# Reviewing a nanobody interface with an Actinomycetes TY-Chap domain

The target is the TY-Chap N-terminal domain-containing protein from Actinomycetes: MSEWAEFGRDLTEALRDVADRVFLIVFLPANPKVYVQFAGGQHEVEAQAAGPEVVPWADVSGMTEAGWVPPSGFDPPNWTFTLPVPALTAEYAALAQRCVVALRDVYQVSDPRGLVYKAWREGEWPAAAESWSDERIATRDVGENPLEMRWLKIPPAQG

The starting nanobody, numbered sequentially along its chain as the target is: QVQLQESGGGLVQAGGSLRLSCAGSGRNIDEYSNAWFRQAPGKEREFVSSIRGYTGKTVYRDSVKGRFTIARDNAANAVYLQMNSLKPEDTAVYYCAADDYSDLALYWGQGTQVTVSS

Co-folded model of the target and the binder:
Amino acid sequence: MSEWAEFGRDLTEALRDVADRVFLIVFLPANPKVYVQFAGGQHEVEAQAAGPEVVPWADVSGMTEAGWVPPSGFDPPNWTFTLPVPALTAEYAALAQRCVVALRDVYQVSDPRGLVYKAWREGEWPAAAESWSDERIATRDVGENPLEMRWLKIPPAQG
Amino acid sequence: QVQLQESGGGLVQAGGSLRLSCAGSGRNIDEYSNAWFRQAPGKEREFVSSIRGYTGKTVYRDSVKGRFTIARDNAANAVYLQMNSLKPEDTAVYYCAADDYSDLALYWGQGTQVTVSS
Repeated sequence: MSEWAEFGRDLTEALRDVADRVFLIVFLPANPKVYVQFAGGQHEVEAQAAGPEVVPWADVSGMTEAGWVPPSGFDPPNWTFTLPVPALTAEYAALAQRCVVALRDVYQVSDPRGLVYKAWREGEWPAAAESWSDERIATRDVGENPLEMRWLKIPPAQG
Repeated sequence: QVQLQESGGGLVQAGGSLRLSCAGSGRNIDEYSNAWFRQAPGKEREFVSSIRGYTGKTVYRDSVKGRFTIARDNAANAVYLQMNSLKPEDTAVYYCAADDYSDLALYWGQGTQVTVSS
């Protein structure tokens, strides 16, 4: 099995763990402008890949073909894909493959073993319609950092 | 650890504007999320607005949406709450909070009084 096929399978499983308020960044420390990143919400996983302003040297024709939504409105403007959850295993695998295409084919990362990750879960804040008592504030989910992505074989970033 | 200092409160007529500031020290503001809470006399503390450190995403309590704007200034290491179209029911002590995801601790400022007269 190729190193990229193994990375893609590991990322497929890791994306299931990108739950509400979880953030995951996979990047190349030798060139940290090269990244894919994920933000978990209650009903979706938002994926981003470094856009043309971040990696202007990359040939982006493969990004649209792989199903990435072209950059707009964000700062920096990145390629995006939103995966509604709950999702099928095949849908997580398709998102992981979009990330493999971005990293391997567009950004020309030759070896996924050079990649590292950062992950964390942020603490709770109230929703727009909620009022929290002082007791609820004191018992809120405080989050977790660093968050171990148990399925990823690439190492967590130092520091 | 994060230390927070609020400023900008005061007395203002209904329909007026104020800008609250929350200056952070110890760590850069991109290392934590910020929120504003407020507490009126005899009431529990209530959420007003938040801004996430990593994504910059904002949330507003429904009653202030469209009137209040939370923003960060990385150069000043500060968070602001621009309050427009103020109403008497906005009268409260306003507290800045920081959720420092590096040490998983919630930090509070001392509060600043906002009084909106009719």

Nothing was measured in the laboratory, so every structure and outcome here is a computed prediction.

## CDR2 near target F23

With T55N in the binder's CDR2, the modelled interface deteriorated. The threonine had rested against target F23, whereas the asparagine only grazed F23 and A39, and binder S50 lost its contact with target W125. A polar amide was probably a poor substitute for threonine's branched, partly nonpolar side chain on this surface.

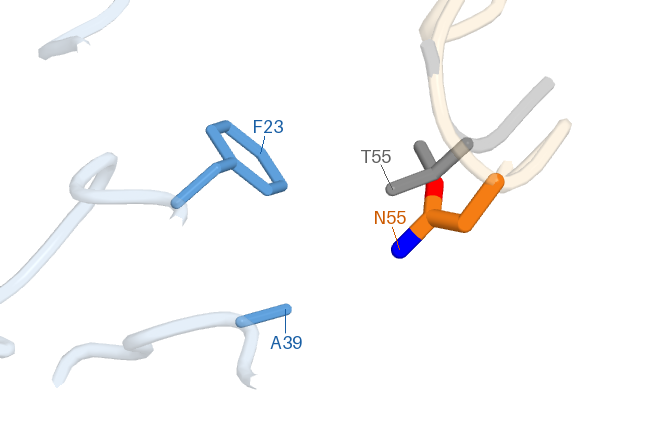
Binder T55N beside target F23 and A39, with the old side chain in gray, the new one in orange and target residues in blue. Dashes in these pictures mark polar contacts in a single prediction; the text follows the consensus of the predictions, so the two can differ.

R52L, also in CDR2, made the modelled interface deteriorate. Although the arginine lay near the like-charged target R21, it had formed a salt bridge with target E122, packed against that residue and hydrogen-bonded to the G123 backbone. Leucine merely brushed F23 and E122, and binder S50 again left target W125. Arginine's reach and polar bonds apparently outweighed any repulsion.

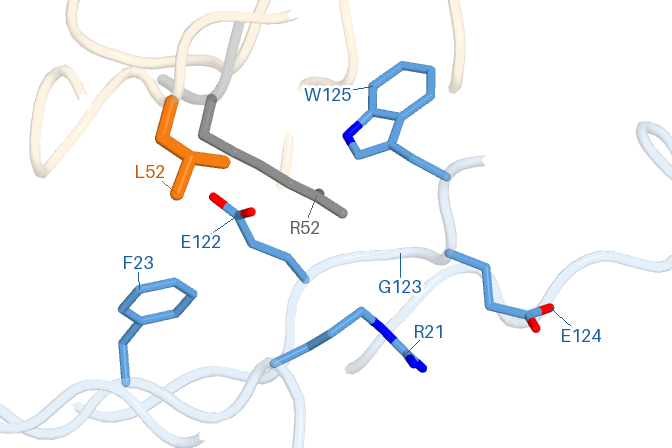
Binder R52L with target R21, F23, E122 and G123.

## The surfaces around target W125 and W120

A35P/L104Y paired a CDR1 mutation with one in CDR3, and the modelled interface deteriorated sharply. Binder A35 had touched target W125, and L104 had lain along the target loop at V142, G143 and E144. The design had no reliable placement on the target from which to read new contacts. Proline may have disturbed the backbone, or tyrosine may have fitted the loop badly, but the effects could not be separated.

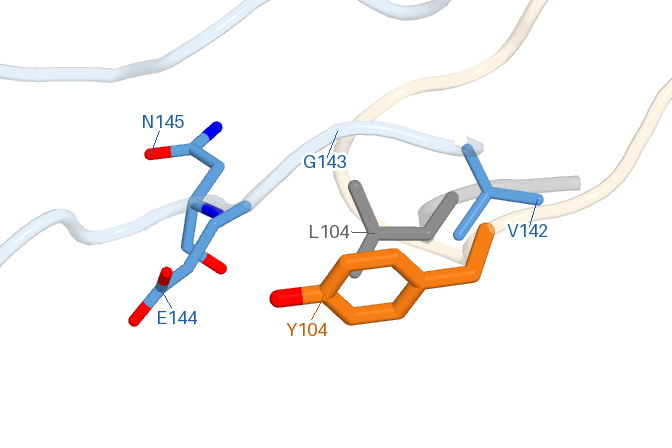
Binder L104Y laid onto the earlier pose, beside target V142, G143, E144 and N145.

A large deterioration of the modelled interface followed A35Y, and the binding pose became uncertain. Since the small alanine already reached target W125, there was probably little room for an aromatic ring.

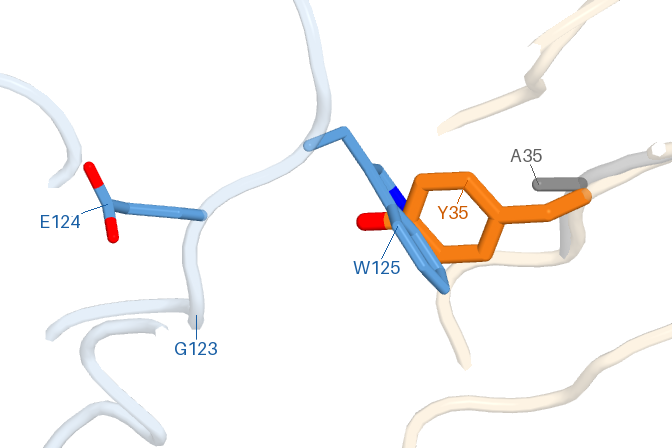
Binder A35Y laid onto the earlier pose, near target G123, E124 and W125.

Under Y54N in CDR2, the modelled interface deteriorated markedly. The tyrosine had packed against target I25, Q37 and W120 and hydrogen-bonded to Q37. Asparagine touched F23 and W120 and bonded to Q37 through backbone, but no longer covered I25. Binder K57 gained a salt bridge with target E44 and packing on target E46, while binder S50 and T55 lost hold of target W125 and F23, respectively. The new contacts seemingly could not replace a broad ring on a largely hydrophobic patch.

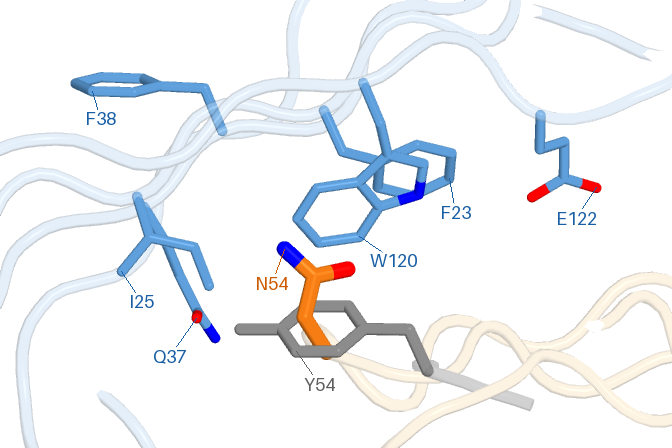
Binder Y54N among target F23, I25, Q37 and W120.

L106E in CDR3 caused the modelled interface to deteriorate severely. The leucine had sat against target W125 and R140. Glutamate might in principle pair with that arginine, but no dependable pose emerged, suggesting that nonpolar packing mattered more here than an opposite charge.

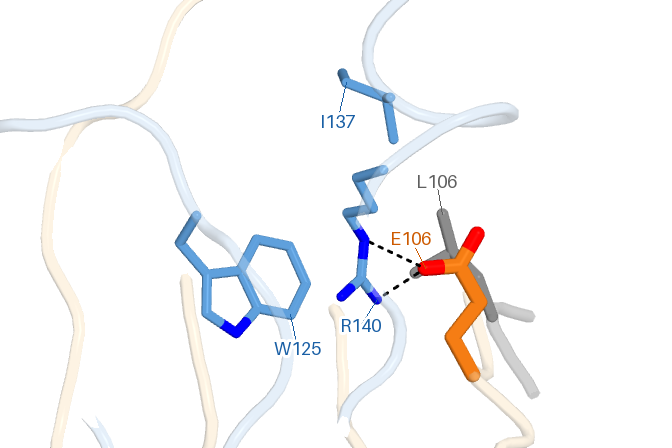
Binder L106E with target W125, I137 and R140.

## The CDR2 edge and the CDR3 contacts

N34M/K57S changed CDR1 and CDR2 together, and the modelled interface improved. Binder N34 had only skimmed target W125, and methionine made no consistent target contact. At position 57, lysine's salt bridge with target E46 became a serine hydrogen bond.

Other contacts shifted too. Binder R45 gained a backbone-to-backbone hydrogen bond with target W132, R52 bonded to the target G40 backbone, and T55 made a backbone hydrogen bond to target Q48. Binder S50 no longer touched target W125, R52 stopped packing on target E122, and Y54 lost its earlier hydrogen bond to target Q37. The binder may have settled into a better seat, though neither mutation could be credited alone. This became the working design.

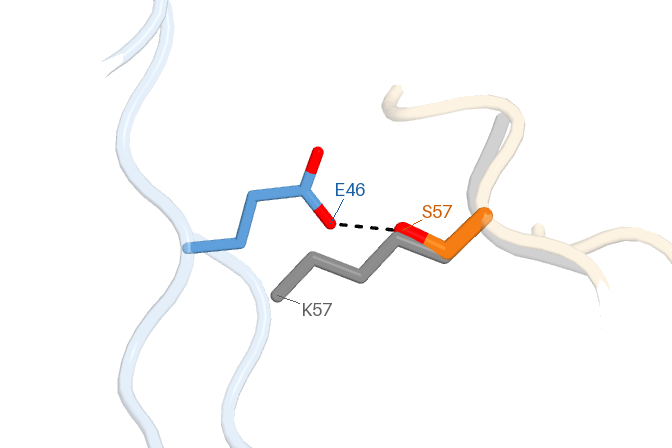
Binder K57S beside target E46, with the old binder laid onto the new pose.

When G56M/L106W was added, the modelled interface deteriorated substantially. In CDR2, methionine packed against target F74, which glycine had scarcely reached. In CDR3, tryptophan kept leucine's contacts with target W125 and R140 and extended to I137. However, binder F37 and A97 both lost their packing on target W125. The larger ring may have displaced these neighbors, or CDR2 may have needed glycine's flexibility; the pair left the cause open.

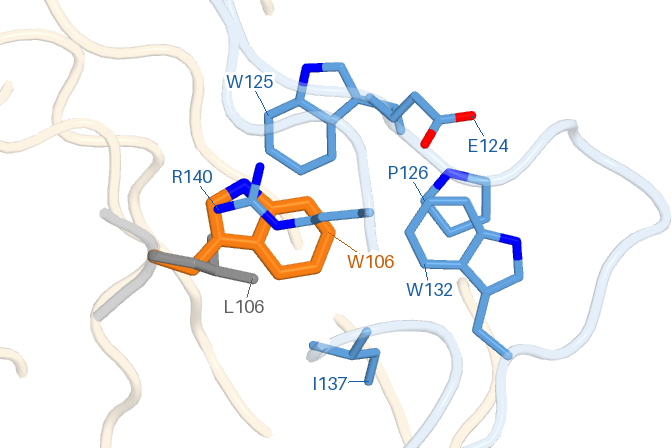
Binder L106W among target W125, P126, I137 and R140.

The modelled interface deteriorated with Y101L in CDR3. Leucine retained tyrosine's contact with target W120 and the backbone hydrogen bond to N145, and also touched E122. The larger changes were in CDR2, where binder R52, T55 and S57 lost their hydrogen bonds to target G40, Q48 and E46, respectively. Binder Y54 and T55 returned to their starting contacts with target Q37 and F23. The aromatic ring may therefore have helped hold the binder in its newer seat.

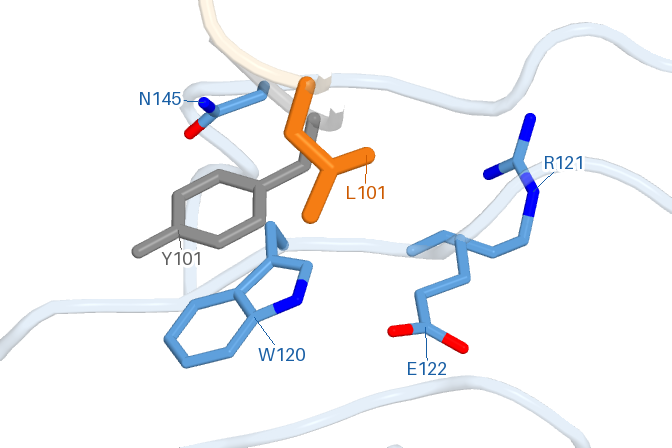
Binder Y101L near target W120, E122 and N145.

R52S/Y54D, both in CDR2, brought a steep deterioration of the modelled interface and left no trustworthy pose. In the working design, R52 had touched target F23, bonded to the G40 backbone and paired with E122, while Y54 covered I25, Q37 and W120. Removing both large side chains and putting a charge on the hydrophobic patch plausibly undid this region, although each mutation's share was unknown.

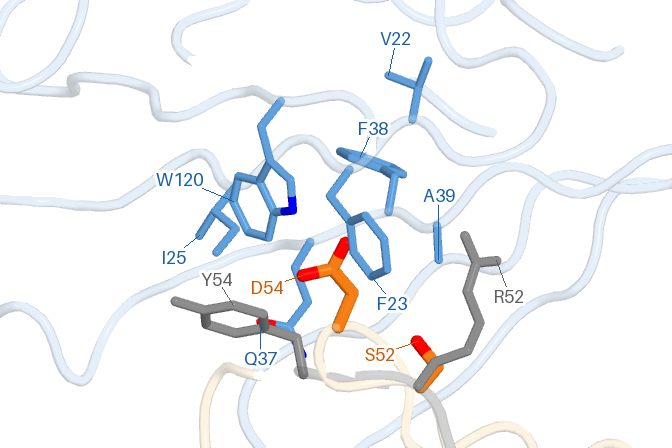
Binder R52S/Y54D laid onto the earlier pose, with target F23, I25, Q37 and W120.

With A97Y/L106D in CDR3, the modelled interface deteriorated greatly. Both original residues had packed on target W125, with L106 also meeting R140, and the mutant could not be placed with confidence. Crowding by tyrosine and the loss of leucine's nonpolar surface were both possible causes, the latter consistent with L106E.

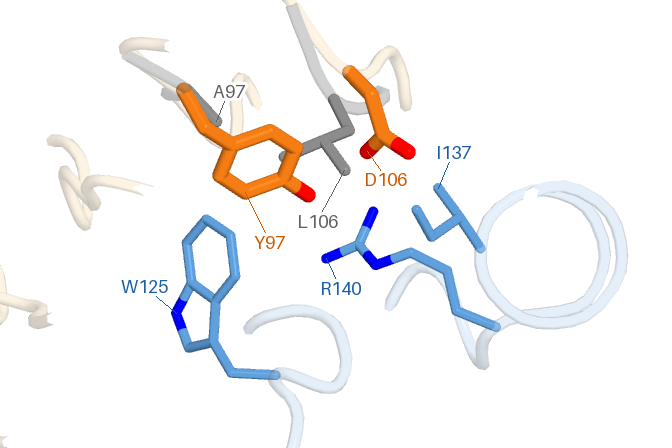
Binder A97Y/L106D laid onto the earlier pose, near target W125, I137 and R140.

L104I led to a major deterioration of the modelled interface, with no convincing pose. Leucine had lain against target V142, G143 and E144, and isoleucine has the same size and similar hydrophobicity. Branching closer to the backbone may have spoiled the fit or the shape of CDR3, but the contacts did not explain so large an effect.

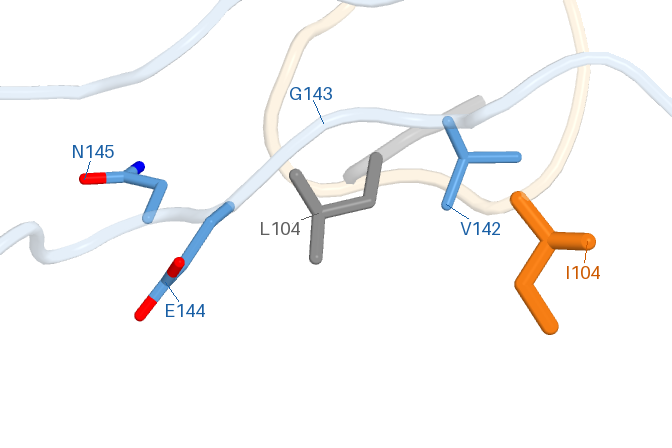
Binder L104I laid onto the earlier pose, beside target V142, G143 and E144.

## The target's strands and the loop at A128

T55I improved the modelled interface. In the working design, threonine had packed on target Q48 and made a backbone hydrogen bond to it. Isoleucine kept both and spread across target Q37, F38, A39 and E46. Together with T55N, this suggested that the site rewarded a branched, nonpolar side chain, which can lie against the carbon portions even of polar residues. The mutation joined N34M/K57S in the working design.

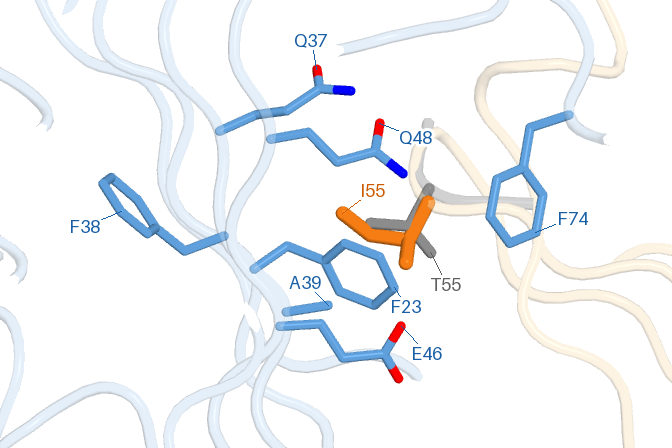
Binder T55I against target Q37, F38, A39, E46 and Q48.

V59W, at the end of CDR2, made the modelled interface deteriorate drastically. Valine had been only in glancing contact with target A128, and the tryptophan design yielded no credible pose. That light contact apparently did not signal room for a large ring.

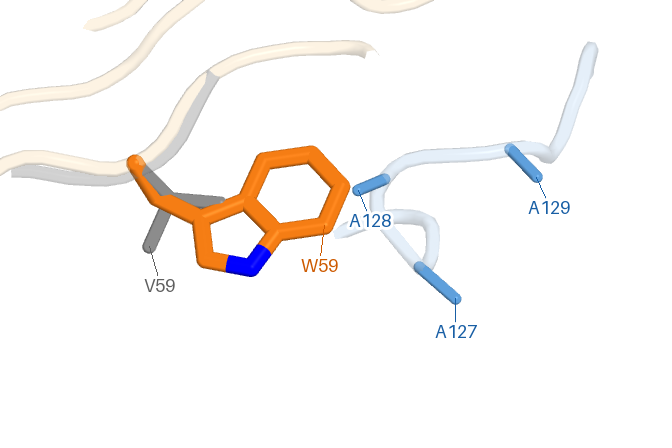
Binder V59W laid onto the earlier pose, near target A127, A128 and A129.

## Around target E122 and K118

After D99N in CDR3, the modelled interface improved. Aspartate had formed a salt bridge with target R140 but also sat close to the negatively charged E122. Asparagine gave up the salt bridge, kept the W125 contact and the hydrogen bond to the G123 backbone, and packed against E122.

Binder F47, R52 and Y101 gained packing on target A127, A39 and K118, respectively. Meanwhile, binder R45 left target I137, R52 lost its salt bridge with target E122, and R61 lost its bond to the target E130 backbone. Relieving the repulsion while preserving side-chain shape probably outweighed these losses. D99N was carried into the working design.

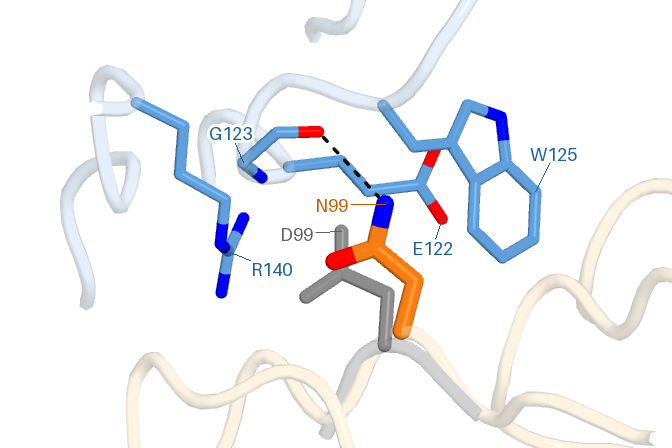
Binder D99N among target E122, G123, W125 and R140.

Y101K caused the modelled interface to deteriorate. Tyrosine had by now been packing against target K118 and hydrogen-bonding to it. Lysine lost those interactions, keeping only the W120 contact and the backbone hydrogen bond to N145. A positive charge near K118 may have been unwelcome, and, as with leucine, the missing ring probably mattered.

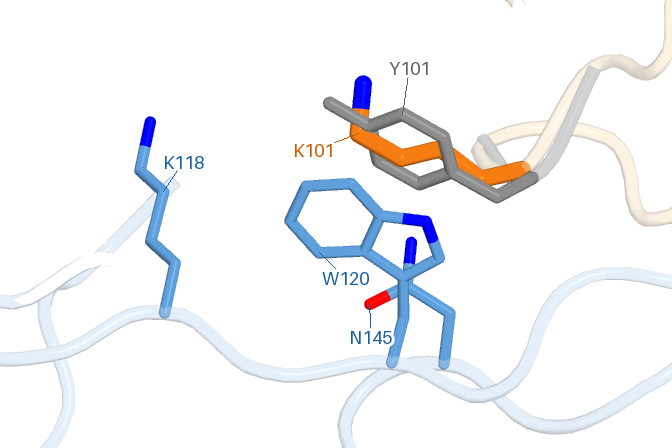
Binder Y101K with target K118, W120 and N145.

With S33N in CDR1, the modelled interface deteriorated heavily. Like serine, asparagine hydrogen-bonded to target E122 and touched W125. Binder N99 lost its packing on target E122, while binder Y54 gained a backbone hydrogen bond to target Q37 and I55 reached target F23. The larger side chain may have crowded N99, but these modest shifts did not account for the size of the effect.

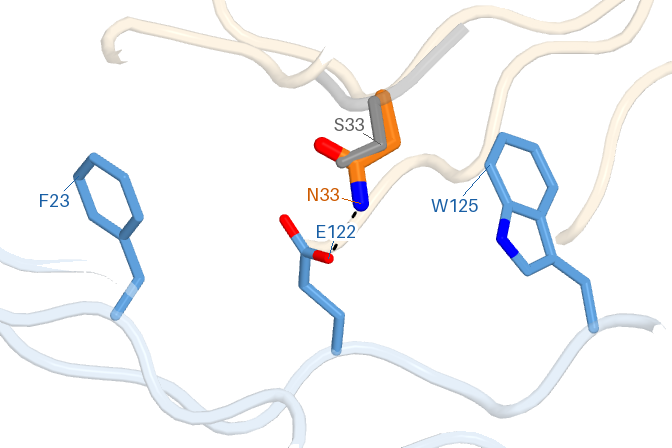
Binder S33N near target F23, E122 and W125.

## The assembled interface

The best design carried N34M/T55I/K57S/D99N. Its modelled interface was greatly improved over the start and was predicted with confidence.

Its sequence was: QVQLQESGGGLVQAGGSLRLSCAGSGRNIDEYSMAWFRQAPGKEREFVSSIRGYIGSTVYRDSVKGRFTIARDNAANAVYLQMNSLKPEDTAVYYCAANDYSDLALYWGQGTQVTVSS

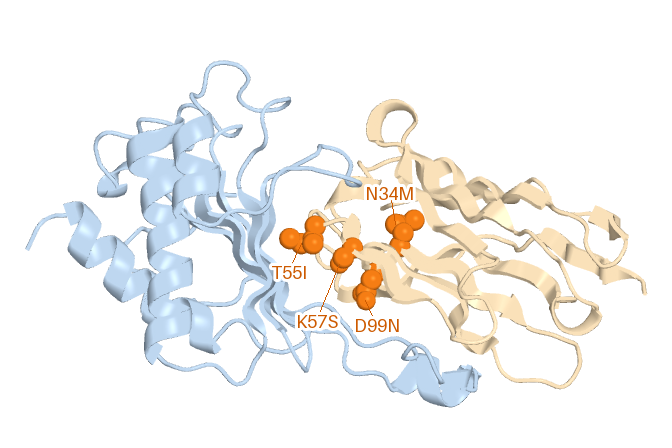
The whole final complex, with the target in pale blue, the binder in pale orange and side chains that differ from the start as orange spheres.

## What this target wants from a binder

The predictions favored a close fit around target W125, made by small binder residues at 33 and 35, framework F37, N99 and L106. At 99, a neutral amide suited the neighborhood of target E122 better than an acid. The framework also carried part of the interface, with binder F47 along target P126 to A128, binder R45 bonding to the target W132 backbone, and binder R72 and N74 meeting target D75.

On the target's strands, the predictions favored tyrosine at binder 54 over target I25 and W120, and nonpolar isoleucine at 55 across target Q37 to A39 and Q48. Long, positive R52 was worth keeping, and ended up paired with target E44 and E46. Serine at 57 was favored in combination with M34. In CDR3, the preferred residues were tyrosine at 101, against target K118 and W120, and leucine at 104, along target V142 to E144.

The predictions argued against extra bulk at binder 33, 35 and 59, an acid at 106, asparagine at 55, loss of the rings at 54 and 101, and even a change of branching at 104. Bulky residues at 56, 97 and 106 appeared only in pairs that fared poorly, so they remained suspect without being individually ruled out.